The nanobody covered a largely nonpolar face of Ync, a protein from Pseudomonadota, made up of a helical stretch near the N terminus, a short helix further along and the adjoining loops.

Target sequence: MAFADVYKKQVALLLRVLPFVTDEECFALKGGTAINLFVRDMPRLSVDIDLTYVPVAPRAESLADIDAAMKRIVGKIEEKIPGAQVHETQKEGAIVKLVVRSQNVQIKIEVTPVLRGCVGVLAAC

Starting nanobody (VHH): QVQLQESGGGLVQAGGSLRLSCAASGSISSDSLMGWYRQAPGKQRELVAVILEEYTFSADSVKGRFTISRDNAKNTVYLQMDSLRPEDTAVYYCNAKDFGKGLAEYWGQGTQVTVSS

This is the structural model for those sequences.
Amino acid sequence: MAFADVYKKQVALLLRVLPFVTDEECFALKGGTAINLFVRDMPRLSVDIDLTYVPVAPRAESLADIDAAMKRIVGKIEEKIPGAQVHETQKEGAIVKLVVRSQNVQIKIEVTPVLRGCVGVLAAC
Amino acid sequence: QVQLQESGGGLVQAGGSLRLSCAASGSISSDSLMGWYRQAPGKQRELVAVILEEYTFSADSVKGRFTISRDNAKNTVYLQMDSLRPEDTAVYYCNAKDFGKGLAEYWGQGTQVTVSS
Repeated sequence: MAFADVYKKQVALLLRVLPFVTDEECFALKGGTAINLFVRDMPRLSVDIDLTYVPVAPRAESLADIDAAMKRIVGKIEEKIPGAQVHETQKEGAIVKLVVRSQNVQIKIEVTPVLRGCVGVLAAC
Repeated sequence: QVQLQESGGGLVQAGGSLRLSCAASGSISSDSLMGWYRQAPGKQRELVAVILEEYTFSADSVKGRFTISRDNAKNTVYLQMDSLRPEDTAVYYCNAKDFGKGLAEYWGQGTQVTVSS
């Protein structure tokens, strides 16, 4: 049935993309494990992969590393998943979000910068 | 009604190997996501490996040491565990998500794996 096929396509897309993300050693999954991506009450048509940039580095260096890692991920998706559409969102000249779409399902990959060196209650840098 | 039964756990020395099996009783629809999860005492359950058709994913902590595979004729998923370490000690659970039956999710009762130094 079409809905079951769509959820299966969602999981297949996740399995094809996730290794490209986890191969980037400068990123870590928020929560530290992949379990929340697979064990949920209901699969969704859109899956969010939320990442933290791990190295402790100045903001400019961190953004450059993030941009490079995201570009490598995009390159692998375009090479290994023909027909996937990748939409990029930049912040301060660095790719910080990707939306990967294929066959009516999507994966969002987003990197949240580490807030090292920020002070105050809301800790916005 | 689907039941998952794990087997193959036990006590093994570090550096050794084990092969876990998870047999599904009853009818699982044509395609399902199957996988292995583990939980050590005092820790949260974590993903070990999953398989859907030809696509697999393994956690970084076991990549290169553990291999997931599937025999559709037997409705069985396997976890080959090589180069075992004491930190692999946990209860290993089988999970199945059946996309053809309203996205029904099934868990096994678990099998203990203990790796001694």

Residues are numbered sequentially along each chain, not by an antibody scheme. All structures and outcomes here came from computer prediction, with nothing measured in the lab.

At the start, the binder's CDR1 and CDR2 lay along target residues Lys8 to Thr22, CDR3 reached from target Tyr7 across to Met42 and Pro43, and the framework covered target Ile35, Phe38 and Val39. Every mutation below was in the binder.

## Trial 1: positions 31 and 103

Changing aspartate 31 to glycine and leucine 103 to aspartate was computed to be about neutral. Gly31 gave up the CDR1 salt bridge to target Lys8. In CDR3, Asp103 stayed against target Tyr7 but traded Met42 and Pro43 for a salt bridge to Arg44, which may have offset the losses. The starting design remained the running best.

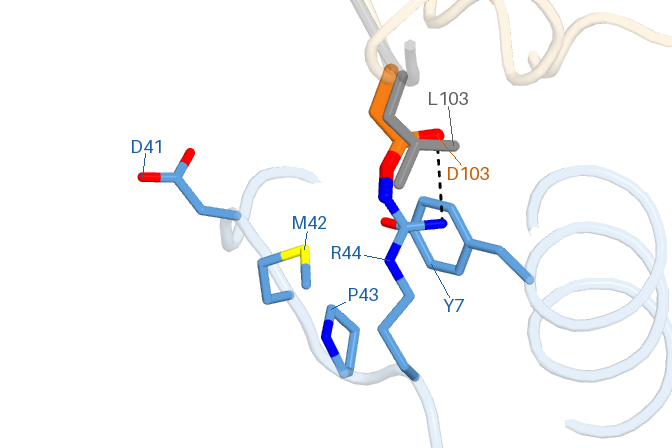
Leucine 103 to aspartate near target Tyr7, Met42, Pro43 and Arg44, with the old side chain gray, the new one orange and target residues blue. Here and below, any dashes link polar atoms that lie close in one sampled model; some don't hold up in repeat predictions, and the text doesn't count them.

## Trial 2: positions 33, 57 and 103

With leucine 33 to proline, phenylalanine 57 to histidine and leucine 103 to aspartate, the design was expected to be a much weaker binder. No reliable complex emerged. Asp103 had just been tolerated, so suspicion fell on proline distorting CDR1, or polar histidine replacing the CDR2 ring that had covered target Leu18, Pro19, Thr22 and Ala34.

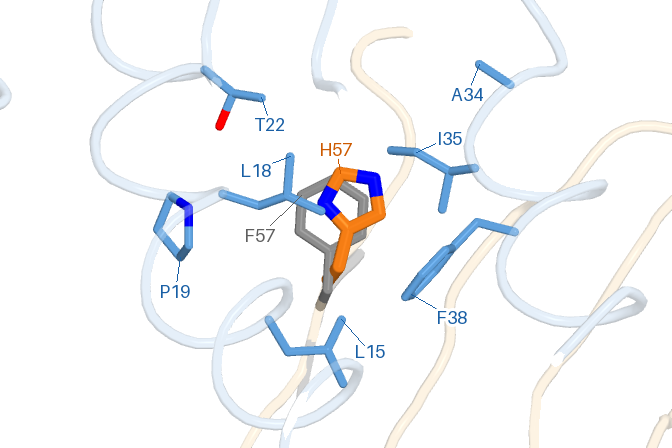
Phenylalanine 57 to histidine, with target Leu18, Pro19, Thr22 and Ala34.

## Trial 3: positions 97, 99 and 105

Three CDR3 mutations, lysine 97 to phenylalanine, phenylalanine 99 to aspartate and glutamate 105 to phenylalanine, were computed to be strongly unfavorable. Both new rings reached target Phe38 and Pro43, but the binder shifted and lost framework contacts. Asp99 paired with target Lys8, yet left Tyr7 and Val11 and approached the like-charged Asp5, probably a poor exchange.

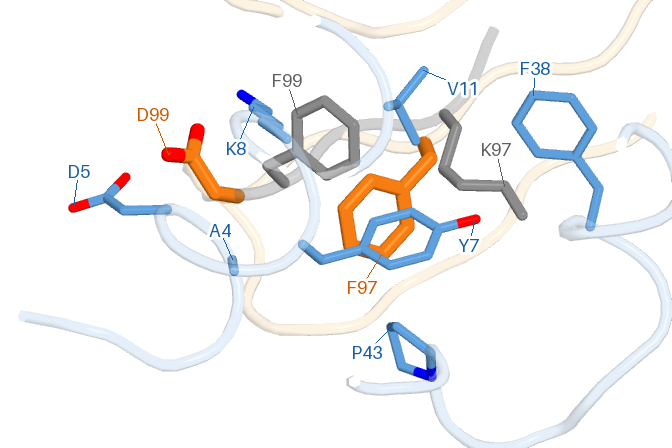
Lysine 97 to phenylalanine and phenylalanine 99 to aspartate, with target Asp5, Tyr7, Lys8 and Phe38.

## Trial 4: positions 31, 33 and 57

Aspartate 31 to glutamate, leucine 33 to methionine and phenylalanine 57 to leucine gave what was expected to be a weaker binder. The first two preserved their contacts with target Lys8 and Val11. Leu57 reached only target Leu15, abandoning the patch around Pro19, which made it the likeliest cause.

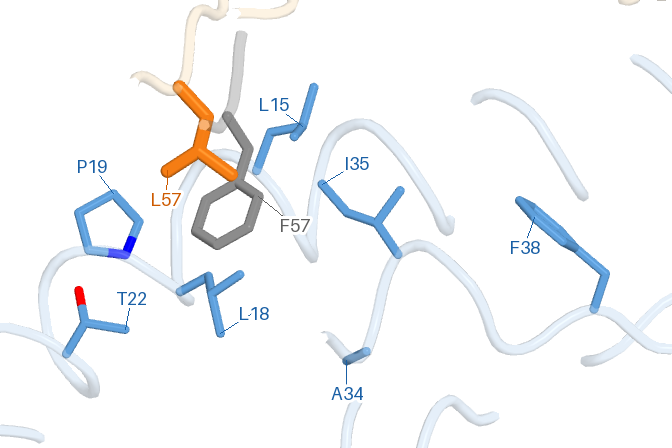
Phenylalanine 57 to leucine, with target Leu15, Leu18, Pro19 and Thr22.

## Trial 5: positions 57, 103 and 105

Mutating phenylalanine 57 to lysine, leucine 103 to valine and glutamate 105 to tryptophan was computed to be very unfavorable. The binder could not be placed with confidence, so contacts offered no explanation. Lysine's charge would plausibly suit the nonpolar surface of target Leu18 and Pro19 poorly.

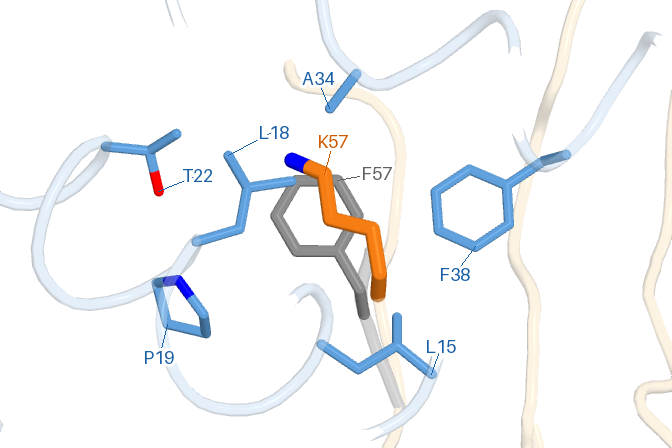
Phenylalanine 57 to lysine, with target Leu18, Pro19 and Thr22.

## Trial 6: positions 57 and 105

A design carrying phenylalanine 57 to isoleucine and glutamate 105 to aspartate was expected to be a weaker binder. Ile57 touched target Leu15, Leu18 and Pro19 but fell short of Thr22 and Ala34, suggesting that size mattered alongside hydrophobicity. Asp105 lost glutamate's faint contact with target Val39, and the binder's Trp107 left that residue too.

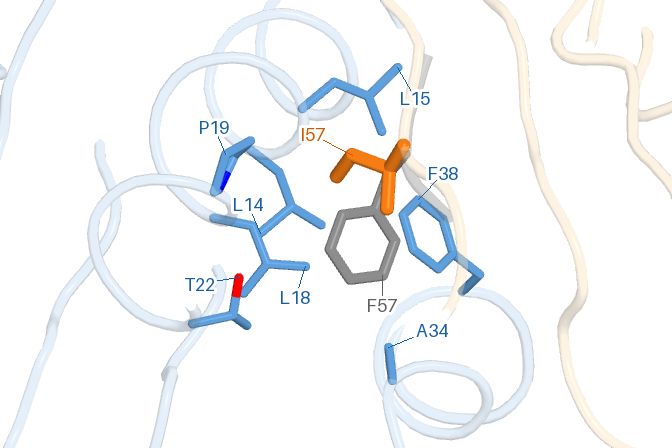
Phenylalanine 57 to isoleucine, with target Leu15, Leu18 and Pro19.

## Trial 7: positions 97 and 103

Lysine 97 to isoleucine with leucine 103 to glycine was computed to be unfavorable. Position 97 only grazed the target either way. Glycine had no side chain to replace leucine's packing on target Tyr7, Met42 and Pro43, and the framework also loosened, with Tyr37 leaving target Ile35 and Val39.

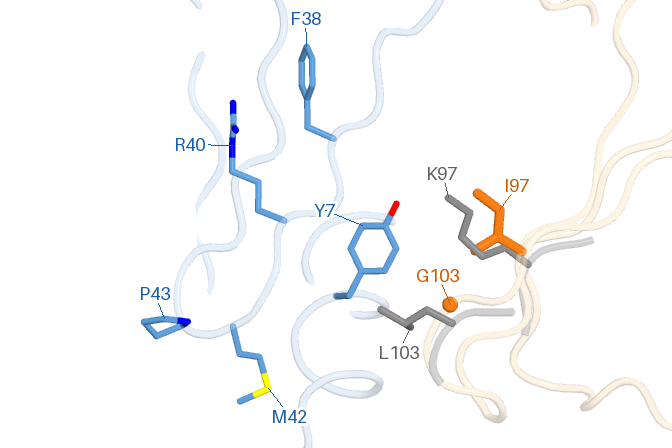
Lysine 97 to isoleucine and leucine 103 to glycine, with target Tyr7, Met42 and Pro43.

## Trial 8: positions 52 and 55

In CDR2, leucine 52 to proline and tyrosine 55 to aspartate were together computed to be highly unfavorable. No dependable binding position was found. The original pair had lined the target helix from Lys8 to Arg16, and proline may have bent the loop while aspartate brought charge beside target Leu15.

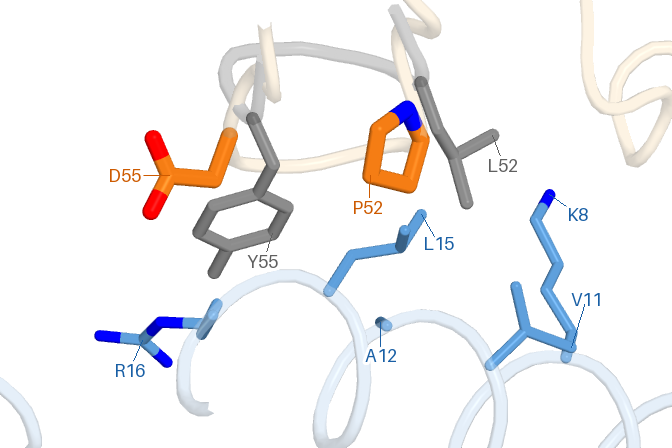
Leucine 52 to proline and tyrosine 55 to aspartate, with target Val11, Ala12, Leu15 and Arg16.

## Trial 9: positions 33 and 99

After leucine 33 to isoleucine and phenylalanine 99 to glutamate, the nanobody was expected to be a far weaker binder. Ile33 kept target Val11 and added Tyr7. Glu99, like aspartate earlier, lay against target Ala4 and Lys8 and left Tyr7 and Val11, so the missing ring was the more probable cause.

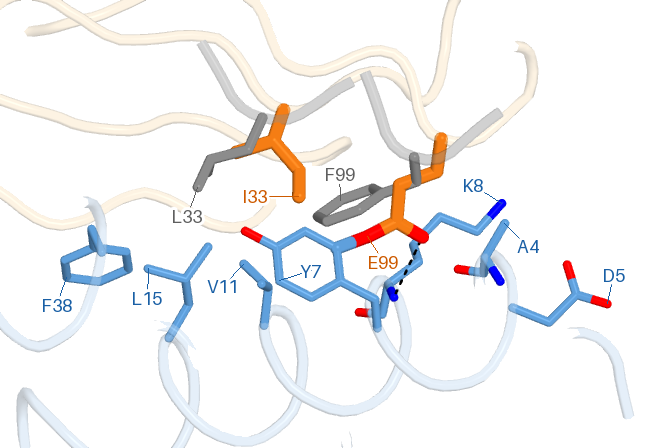
Phenylalanine 99 to glutamate and leucine 33 to isoleucine, with target Tyr7, Lys8 and Val11.

## Trial 10: positions 52, 57 and 105

Leucine 52 to tryptophan, phenylalanine 57 to tyrosine and glutamate 105 to tyrosine were computed to make little difference overall. The binder settled differently: Trp52 lost target Val11, Tyr57 kept Leu18 while turning toward Leu29 and Ile35, and Tyr105 hydrogen-bonded to the target's Asp41 backbone. Gains and losses apparently balanced, and the running best stood.

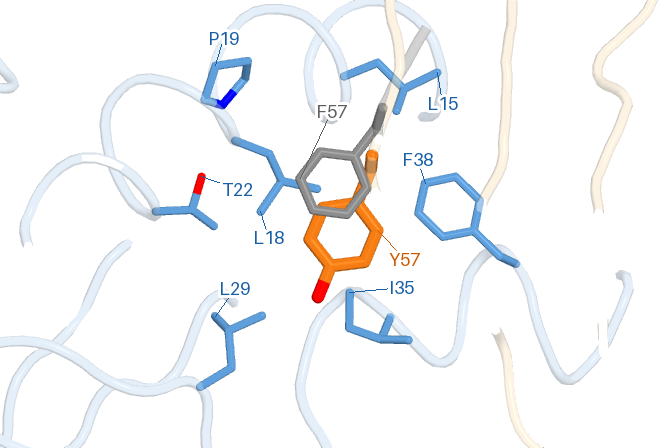
Phenylalanine 57 to tyrosine, with target Leu18, Leu29 and Ile35.

## Trial 11: positions 57, 97 and 105

The combination of phenylalanine 57 to glycine, lysine 97 to leucine and glutamate 105 to aspartate was computed to be strongly unfavorable. Gly57 merely brushed target Leu15 and Leu18, and the other two offered almost no contact. Perhaps for want of the ring, the binder shifted and lost framework packing on target Ile35, Phe38 and Val39.

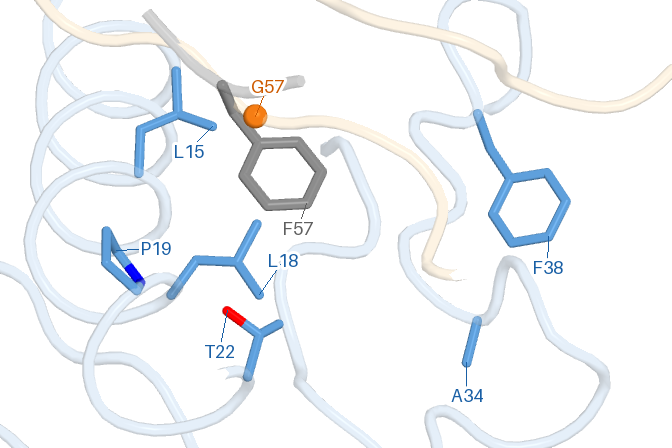
Phenylalanine 57 to glycine, with target Leu15, Leu18 and Pro19.

## Trial 12: positions 31, 99 and 103

With aspartate 31 to arginine, phenylalanine 99 to isoleucine and leucine 103 to glycine, the design was expected to be a much weaker binder. Arg31 put a positive charge beside target Lys8, where there had been a salt bridge. Ile99 no longer reached target Val11, and Gly103 lost contact altogether. Each could have contributed.

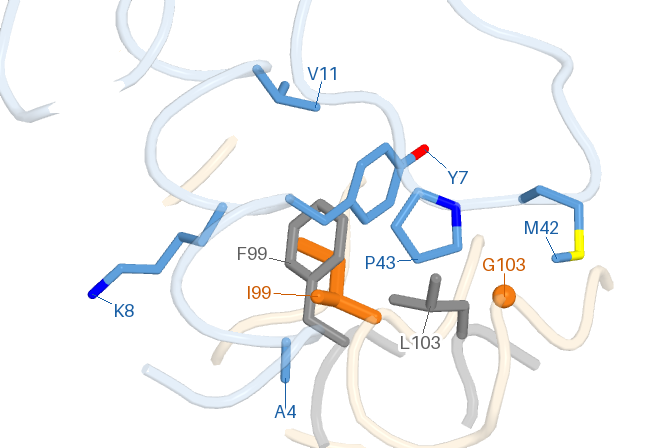
Phenylalanine 99 to isoleucine and leucine 103 to glycine, with target Tyr7, Val11, Met42 and Pro43.

## Trial 13: positions 55, 103 and 105

Tyrosine 55 to glutamine, leucine 103 to phenylalanine and glutamate 105 to tryptophan gave what was expected to be a stronger binder. Gln55 kept target Leu15 and hydrogen-bonded to the Ala12 backbone. Phe103 held target Met42 and Pro43 while exchanging Tyr7 for Phe3. Where glutamate had hardly made contact, Trp105 lay on target Phe38 and Val39 and hydrogen-bonded to the Arg40 backbone. The framework also gained hydrogen bonds to target Gly31 and Thr33.

Broad rings plausibly suited these nonpolar surfaces, although no mutation was tested alone. All three were carried into the new running best.

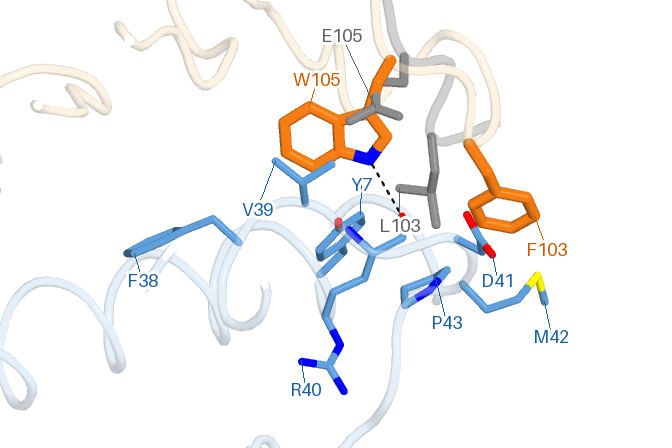
Leucine 103 to phenylalanine and glutamate 105 to tryptophan, with target Phe38, Val39, Arg40, Met42 and Pro43.

## Trial 14: positions 33 and 100

Adding leucine 33 to phenylalanine and glycine 100 to histidine was computed to be favorable. Phe33 kept target Val11 and extended to Phe38, which the binder's Val50 ceased to touch. His100, like glycine, only skimmed target Ala4, so the new aromatic packing was the more visible explanation, though histidine could have altered the loop. Both joined the running best.

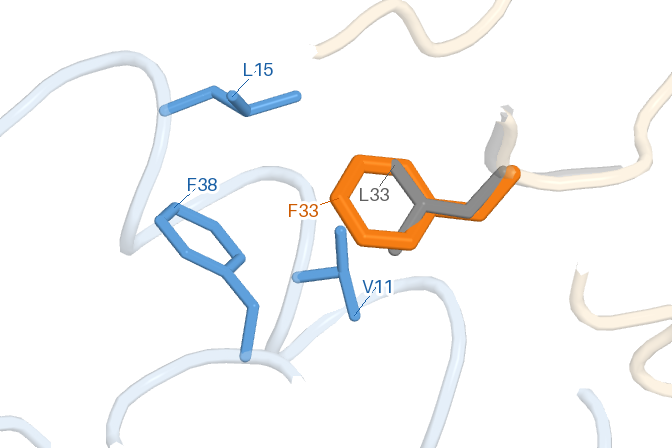
Leucine 33 to phenylalanine, with target Val11, Leu15 and Phe38.

## Trial 15: positions 52 and 103

Leucine 52 to isoleucine and phenylalanine 103 to leucine produced a design expected to be a far weaker binder. Its placement was too uncertain to read contacts. Leu103 had been accommodated at the start, hinting that isoleucine's branching disturbed the fit at 52 against target Lys8, Val11, Ala12 and Leu15.

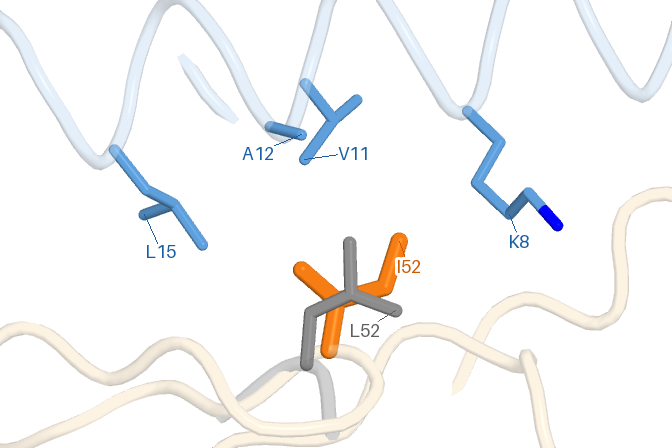
Leucine 52 to isoleucine, with target Lys8, Val11, Ala12 and Leu15.

## Trial 16: positions 55, 57 and 95

Glutamine 55 to valine, phenylalanine 57 to tyrosine and asparagine 95 to threonine were computed to be very unfavorable. Local contacts did not explain so large a drop: Val55 kept target Leu15 and Arg16, Tyr57 kept Leu18 and Pro19, and Thr95 lost only a marginal contact with Val39. Framework contacts with target Thr33 and Ile35 did disappear, which may have mattered.

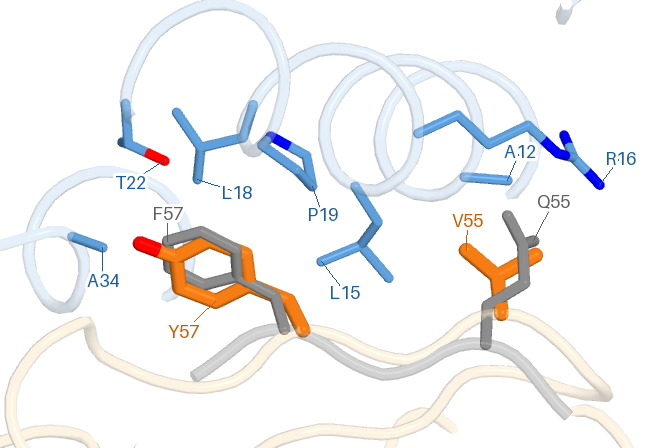
Phenylalanine 57 to tyrosine and glutamine 55 to valine, with target Leu15, Arg16, Leu18 and Pro19.

## Trial 17: positions 99 and 100

A much weaker binder was expected from phenylalanine 99 to lysine with histidine 100 to methionine. No trustworthy complex was obtained. Phe99 had covered target Ala4, Tyr7, Lys8 and Val11, so lysine probably sacrificed packing while bringing a like charge near Lys8.

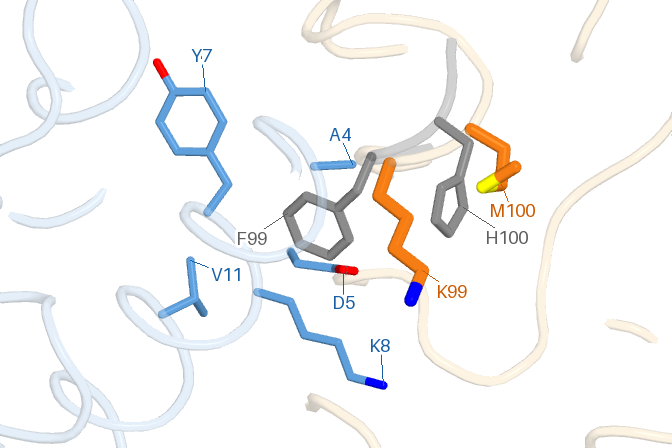
Phenylalanine 99 to lysine and histidine 100 to methionine, with target Ala4, Tyr7, Lys8 and Val11.

## Trial 18: positions 52, 57 and 103

Together, leucine 52 to tyrosine, phenylalanine 57 to leucine and phenylalanine 103 to alanine were computed to be strongly unfavorable. The binder found no well-defined position. The smaller side chains presumably covered less of the target around Pro19 and Pro43, while tyrosine's part was unclear.

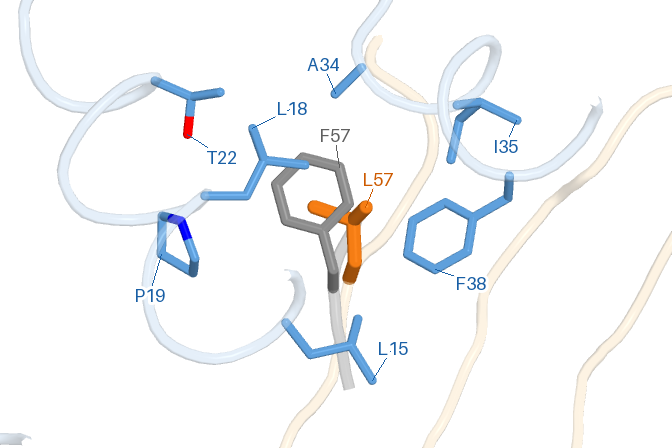
Phenylalanine 57 to leucine, with target Leu18, Pro19 and Thr22.

## What the predictions favored

The best design came from trial 14 and carried Phe33, Gln55, His100, Phe103 and Trp105. It had a confidently modelled interface and was expected to be a much stronger binder than the start.

Final nanobody: QVQLQESGGGLVQAGGSLRLSCAASGSISSDSFMGWYRQAPGKQRELVAVILEEQTFSADSVKGRFTISRDNAKNTVYLQMDSLRPEDTAVYYCNAKDFHKGFAWYWGQGTQVTVSS

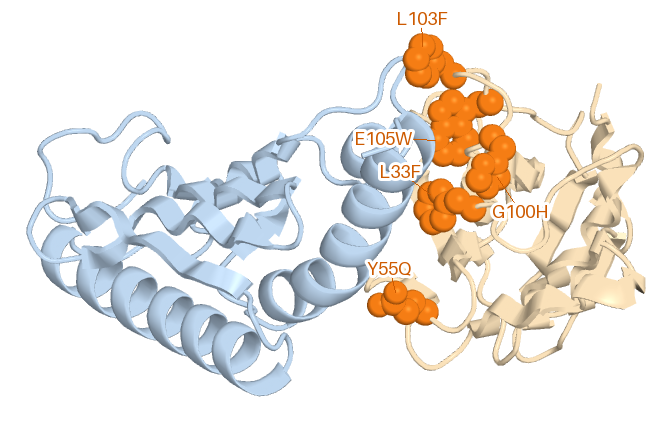
The final complex, with the target pale blue, the binder pale orange and side chains that differ from the start as orange spheres.

The predictions favored large, mostly aromatic side chains on Ync's nonpolar patches: Phe57 over target Leu18, Pro19 and Thr22, Phe99 over Tyr7 and Val11, and Phe33 between Val11 and Phe38. The same pattern placed Phe103 on target Phe3, Met42 and Pro43, and Trp105 on Phe38 and Val39. Leu52 and Gln55 lined the target helix, acidic residues at 31 and 53 faced target Lys8, and the framework covered target Thr33 to Val39.

Because mutations came in groups, these preferences were inferences. The changes to avoid appeared to be any replacement of Phe99, smaller or charged side chains at 57, glycine or alanine at 103, proline at 33 or 52, isoleucine at 52, and positive charge beside target Lys8.